An aspartate, set in a loop between an asparagine and a leucine, marked this site on the DUF1488 family protein of Sphingomonas psychrotolerans. The binder was an 83-residue minibinder that faced it with two helices. Every structure and binding outcome here was predicted, and none was measured.

Target sequence: MIPHWRPGMPNRLEIDQASVTDNDLTRQVEFTAELDGDEREFAVKYAVLKELSGDEPDEDALELFERFSDEIADICAEAALQRPSASVVIVDENDLE

Starting binder: NNLDNLSPKEMEEMMKQFIIAYSKINKAAKAKMKEKGVKTKEFQKALKEYLIEVFSNGGTVKEKDILRIASEIVEKVVKELNQ

Modelled complex:
Amino acid sequence: MIPHWRPGMPNRLEIDQASVTDNDLTRQVEFTAELDGDEREFAVKYAVLKELSGDEPDEDALELFERFSDEIADICAEAALQRPSASVVIVDENDLE
Amino acid sequence: NNLDNLSPKEMEEMMKQFIIAYSKINKAAKAKMKEKGVKTKEFQKALKEYLIEVFSNGGTVKEKDILRIASEIVEKVVKELNQ
């Protein structure tokens, strides 16, 4: 039994839906989310939305983000755990593996 | 300030400030865009046009003005859609 171990569980990220914002200049969807009671800032690159959907996100990034929100939350939770000191966790296609 | 007279370093700094201003205003406008029924792409186009004009005339965007600018751009888009 590992009493203080919090494994990188993929479904503990709680996205603040009111914070979700498309930034087409930096080509990313930005949001605030809570992971294990800690509030963190995130950016999910358009390339991630393209990989998940097979579609270019230029006209519907927020719709793709919502459609794949469970997958995005899992990827972002793992990235945040691997980058505990990042002020903004930027998730790109390299985080998909 | 005239954009044609900027050094490479000054141009890089201006572009960073443009991106910072865009990102802050874009985020600040979200609630009002929803309230007024302004679509994201219409707002983004208007915001880019506004910022291009500000920076090409040597202007800046100050933090204290972010919320006001966001509101003004949303209202401008609403006005243009009604024409």
């Amino acid at each position: 039994m590992i009493p203080h171990w919090r494994p990188g569980m993929p479904n503990r990220l709680e996205i603040d839906q009111a914070s979700v914002t498309d930034n087409d200049l930096t080509r990313q969807v930005e949001f605030t989310a809570e992971l294990d009671g800690d509030e963190r800032e995130f950016a999910v690159k358009y390339a991630v939305l393209k990989e998940l959907s097979g579609d270019e996100p230029d006209e519907d990034a927020l719709e793709l983000f919502e459609r794949f929100s469970d997958e995005i939350a899992d990827i972002c939770a793992e990235a945040a755990l691997q980058r505990p000191s990042a002020s903004v966790v930027i998730v790109d296609e390299n985080d998909l593996e | 300030n005239n954009l044609d007279n900027l050094s490479p370093k000054e141009m890089e700094e201006m572009m960073k400030q443009f991106i910072i201003a865009y990102s802050k205003i874009n985020k600040a406008a979200k609630a009002k865009m929803k309230e007024k029924g302004v679509k994201t792409k219409e707002f983004q186009k208007a915001l880019k046009e506004y910022l291009i004009e500000v920076f090409s005339n040597g202007g800046t965007v100050k933090e204290k003005d972010i919320l006001r600018i966001a509101s003004e751009i949303v209202e401008k888009v609403v006005k243009e859609l009604n024409q």

In the starting model, the binder's first helix ran along the target from A18 to L25, with F18, I19 and Y22 resting against the target's leucine. The second helix presented K41, Q44 and K48 around target D24. Each variant was made from the best design up to that point, the parent sequence, and compared with it.

K48->H lowered predicted affinity sharply. The binder's lysine, on the second helix, had formed a salt bridge with target D24, and with histidine there no reliable complex emerged. Histidine is shorter and mostly uncharged at neutral pH, so it probably could not replace that pairing.

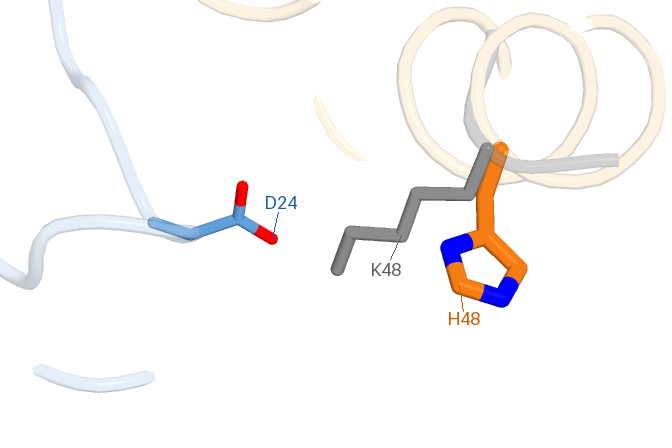
K48->H laid onto the parent's pose beside target D24, with the old side chain in gray, the new one in orange and the target in blue. Each close-up shows one of several predicted models, with close polar atoms joined by dashes; the discussion ignores those that don't recur across predictions.

K41->P was predicted to be severely damaging. Binder K41 had paired with target D24, hydrogen-bonded to the backbone of D58 and lain against E59, whereas the variant could not be placed with confidence. Proline removes the positive charge and also tends to disrupt a helix, and either effect could have been responsible.

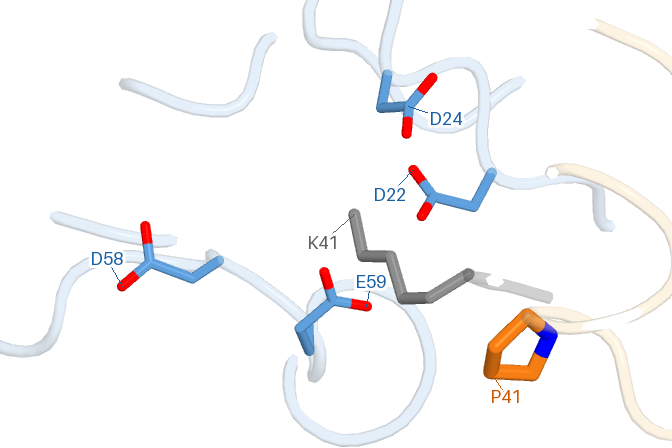
K41->P near target D22, D24, D58 and E59.

K27->R gave a better predicted binder. The lysine, on the first helix, had only grazed target T21, E30 and E41, but arginine made a salt bridge with E30, a strand residue. Its longer reach and broad guanidinium group likely suited that carboxylate. Binder I19 lost its packing on target L25, and binder K30 its packing on V20, but these losses did not cancel the gain. The variant became the parent sequence.

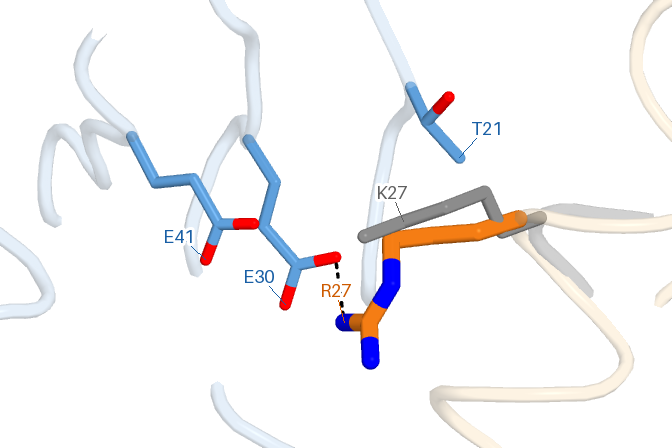
K27->R with target T21, E30 and E41.

With S23->A, predicted affinity fell steeply. The serine on the binder's first helix had hydrogen-bonded to target N23, and the alanine variant had no dependable docking position. Alanine is well suited to helices and differs from serine only by the missing hydroxyl, which suggested that the hydrogen bond itself mattered.

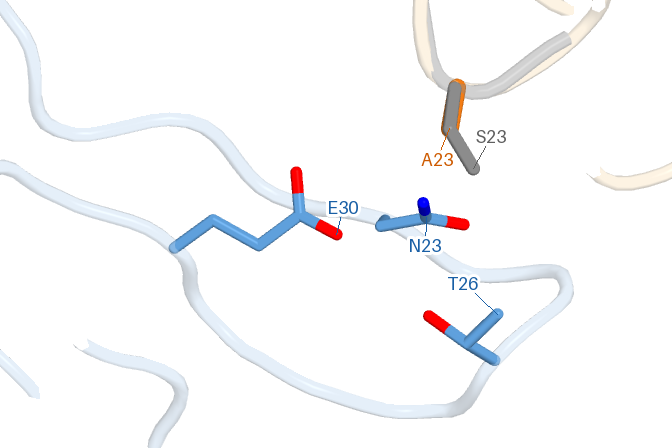
S23->A overlaid on the parent's pose, with target N23, T26 and E30.

K48->T made a much poorer predicted binder. In this parent, the lysine both paired with target D24 and leaned on L25. No trustworthy complex was found with threonine, which is short, neutral and branched close to the backbone. It presumably offered neither the reach nor the charge to engage the aspartate.

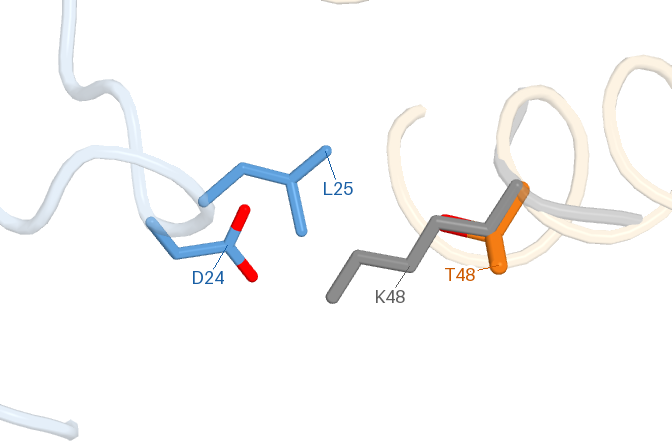
K48->T superimposed on the parent's pose, next to target D24 and L25.

K30->S was predicted to be advantageous. The binder's lysine, further along the first helix, had hydrogen-bonded to the backbone of target V20. Serine kept a bond to that backbone and added bonds to the backbone of A18 and to T21. Nearby, binder N26 gained packing on target T21, R27 on E30, and K34 on Q17. A small polar side chain appeared to let the helix settle closer to the target. The new parent sequence carried K27->R/K30->S.

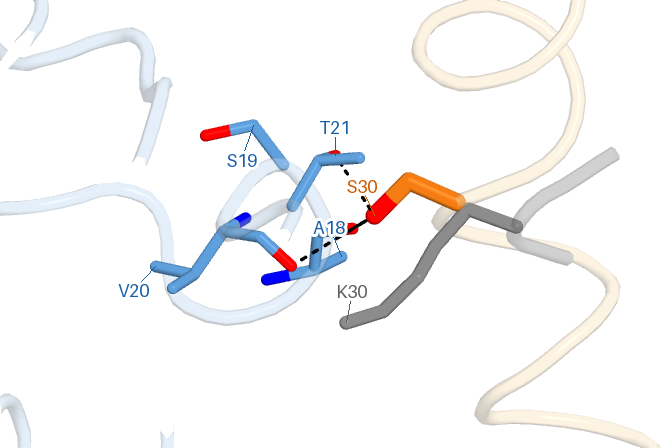
K30->S alongside target A18, S19, V20 and T21.

For Y22->R, predicted affinity dropped a long way. The tyrosine on the binder's first helix had lain against target N23 and L25 while hydrogen-bonding to D24. The variant docked differently, with arginine against target D70 and in salt bridges with E71 and D74. Losing the ring probably weakened the original fit, and charge pairing on another acidic patch did not compensate.

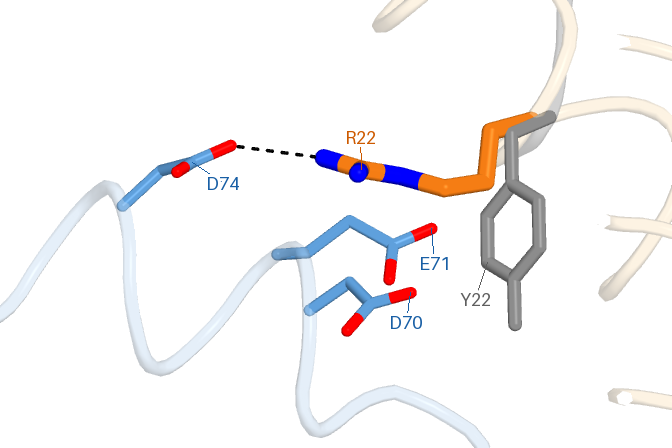
Y22->R with target D70, E71 and D74, the old binder laid onto the new pose.

Y22->K was also predicted to be highly damaging, and this time no pose was convincing. In principle a lysine could pair with target D24, but its thin, flexible chain offers little in place of a flat ring against N23 and L25. Positive charge alone seemed insufficient at this position.

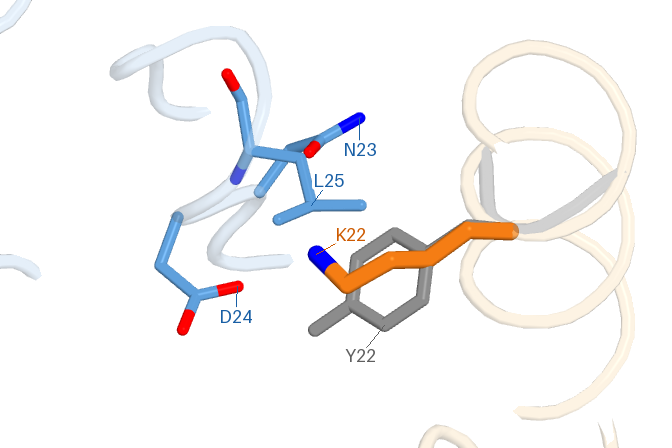
Y22->K placed on the parent's pose, with target N23, D24 and L25.

N26->R produced a far poorer predicted binder. The asparagine, on the first helix, had touched target T21 and hydrogen-bonded to the backbone of D22. Arginine retained only the T21 contact. Binder S30 also lost its bonds to the backbone of target A18 and V20, and R27 its packing on E30. The long side chain may have propped the helix away from a surface that the compact amide fitted closely.

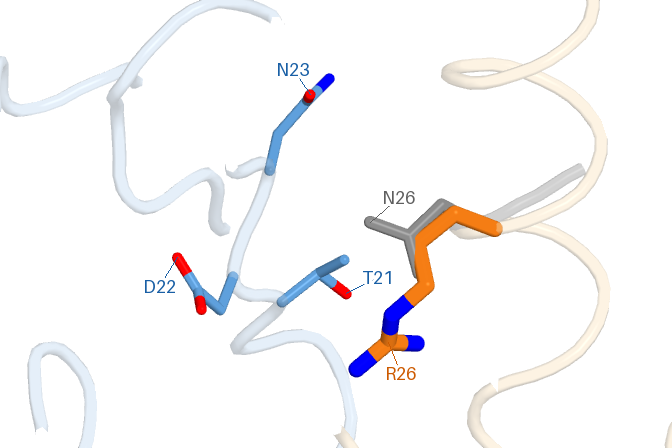
N26->R beside target T21, D22 and N23.

S23->N caused a large fall in predicted affinity. The binder serine's hydrogen bond to target N23 gave way to a complex too uncertain to interpret. Asparagine can both donate and accept hydrogen bonds, so polarity was evidently not enough. Together with the alanine result, this pointed to a need for a polar group of serine's size and placement.

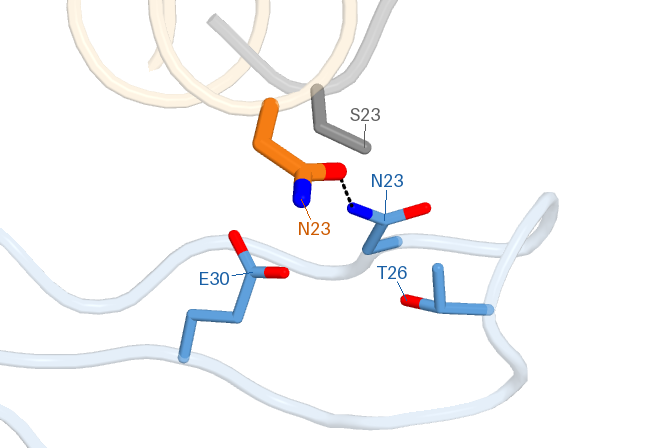
S23->N near target N23, T26 and E30.

Q44->R was predicted to be strongly damaging. The glutamine on the binder's second helix had hydrogen-bonded to both the side chain and backbone of target D22 and rested against D24. Arginine stayed against D24 and made salt bridges with both aspartates, but gave up the backbone bond. Binder K41 lost its bond to the backbone of target D58, and R27 its packing on E30. The likely reading was that glutamine's precise fit was worth more than added charge.

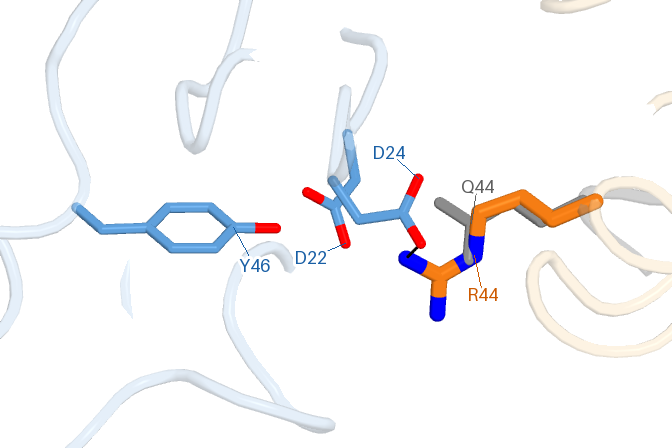
Q44->R with target D22, D24 and Y46.

Predicted affinity fell heavily with Y22->L, and the model gave no secure placement for the binder. Leucine preserves hydrophobic character and might have suited target L25, but it lacks both the flat face that met N23 and a hydroxyl to bond with D24. A nonpolar side chain apparently supplied too little of what tyrosine did.

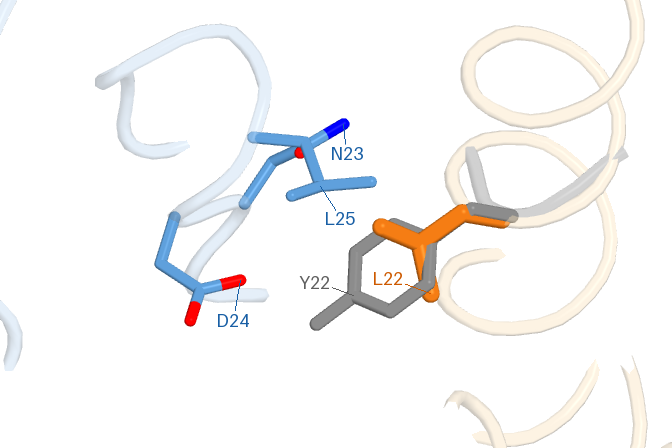
Y22->L overlaid on the parent's pose, beside target N23, D24 and L25.

K48->A yielded a much poorer predicted binder. The salt bridge to target D24 disappeared, and alanine made no persistent contact of its own. Binder I19 regained its packing on target L25, but N26, R27 and K34 lost theirs on T21, E30 and Q17, respectively. These changes on the first helix suggested that the salt bridge from the second helped position the whole binder.

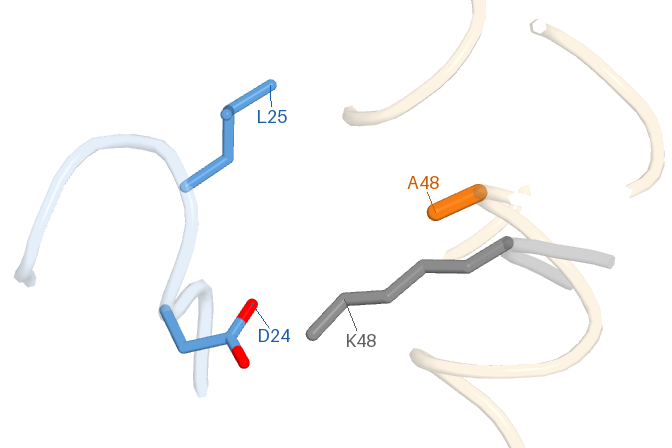
K48->A near target D24 and L25.

R27->S reduced predicted affinity greatly. The binder's arginine had lain against target E30 and formed a salt bridge with it, while serine merely brushed T21. Serine had helped at binder position 30, about a turn away, but here the partner was a carboxylate that seemed to call for both length and positive charge.

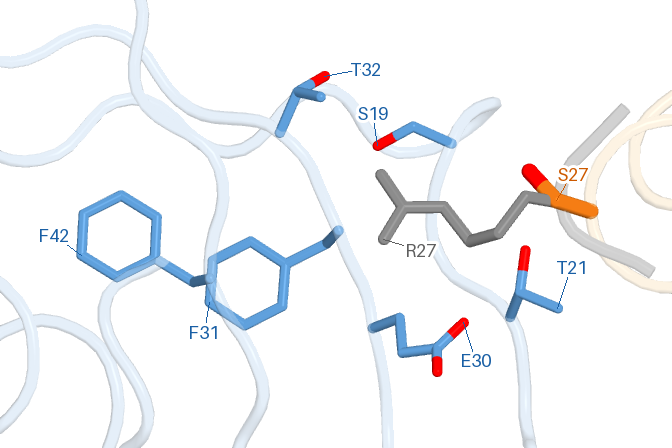
R27->S with target S19, T21, E30, F31, T32 and F42.

K48->G was predicted to be very damaging. Glycine left no side chain to pair with target D24 and held no lasting contact. Binder I19 and S30 picked up packing on target L25 and T21, while R27 lost its packing on E30 and K34 came away from Q17 and A18. Glycine may also have loosened the helix, though the resemblance to the alanine variant made the missing salt bridge the simpler explanation.

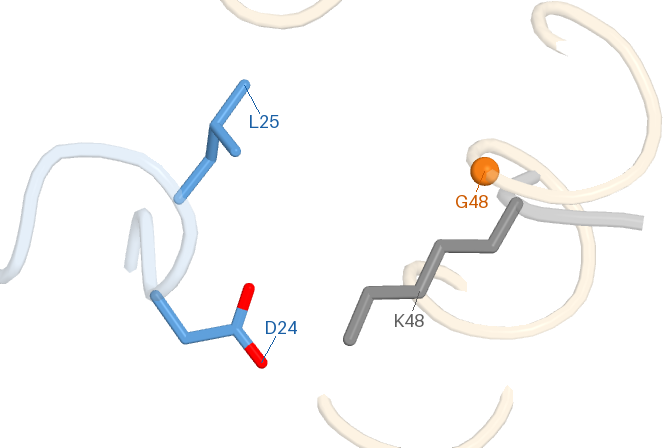
K48->G beside target D24 and L25.

Y22->D led to a far poorer predicted binder, with no credible bound arrangement. The substitution removed the ring that had covered target N23 and L25, and it put a negative charge where the hydroxyl had bonded to target D24. Repulsion may have added to the problem, but loss of the tyrosine was what all the substitutions here shared.

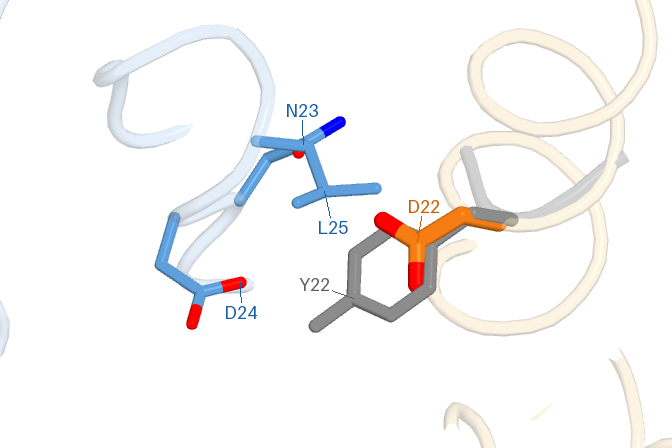
Y22->D set onto the parent's pose, with target N23, D24 and L25.

With K48->R, predicted affinity fell, though less than with the other replacements of this lysine. Arginine preserved the salt bridge to target D24, consistent with positive charge being the main requirement. However, binder R27 lost its packing on target E30, and K34 on Q17. The bulkier end group may have shifted the binder enough to loosen those distant contacts.

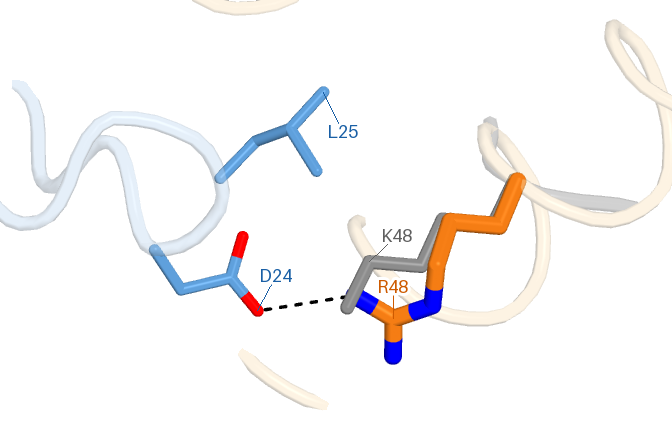
K48->R next to target D24 and L25.

S30->Y brought a steep decline in predicted affinity. The binder's serine had bonded to target T21 and the backbone of A18 and V20, whereas tyrosine lay against T21 and reached to the backbone of D22. Binder N26, R27 and K34 lost their packing on target T21, E30 and Q17. This nearly reversed the gains seen when serine replaced lysine, supporting the inference that a large side chain here held the helix off the target.

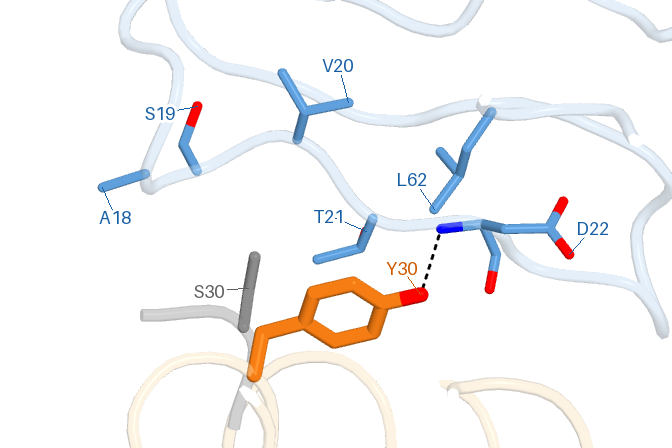
S30->Y with target A18, S19, V20, T21, D22 and L62.

The best design overall was K27->R/K30->S. It was a far better predicted binder than the starting sequence, and its interface was modelled with confidence.

Final binder: NNLDNLSPKEMEEMMKQFIIAYSKINRAASAKMKEKGVKTKEFQKALKEYLIEVFSNGGTVKEKDILRIASEIVEKVVKELNQ

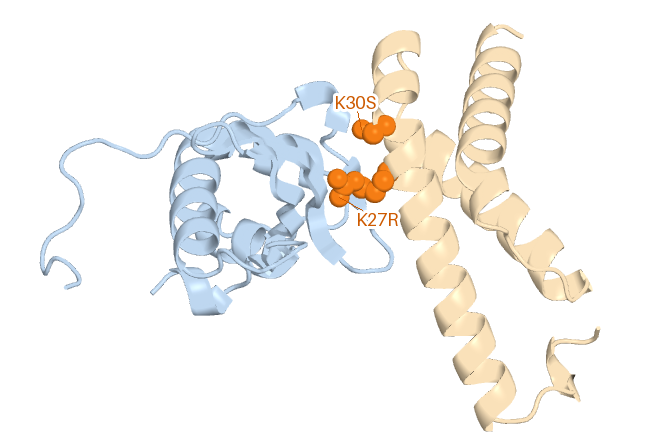
The whole final complex, with the target in pale blue, the binder in pale orange and the substituted side chains, R27 and S30, as orange spheres.

Against this target, the predictions favored a binder that enclosed the stretch from D22 to L25 with closely fitted side chains. On the binder's first helix, that meant tyrosine at 22 to cover target N23 and L25 and bond to D24, serine at 23 to bond to N23, and a compact asparagine at 26 to meet the D22 backbone. Further along, they favored a long, positive arginine at 27 for target E30 and a small, polar serine at 30 for T21 and the backbone of A18 and V20. Binder F18, A31 and K34 also touched the target in the final model, but were never varied.

On the second helix, the preferred residues were a neutral glutamine at 44 for target D22 and a lysine at 48 for D24, with arginine the least costly alternative at 48. Binder K41 reached target D58 and E59, although it was compared only with proline. The predictions argued against bulk at binder positions 26 and 30, short or neutral side chains at 27 and 48, proline at 41, and every replacement tried at 22 and 23. Despite the acidic surface, they also disfavored trading fitted hydrogen bonds for positive charge, as at 22, 26 and 44.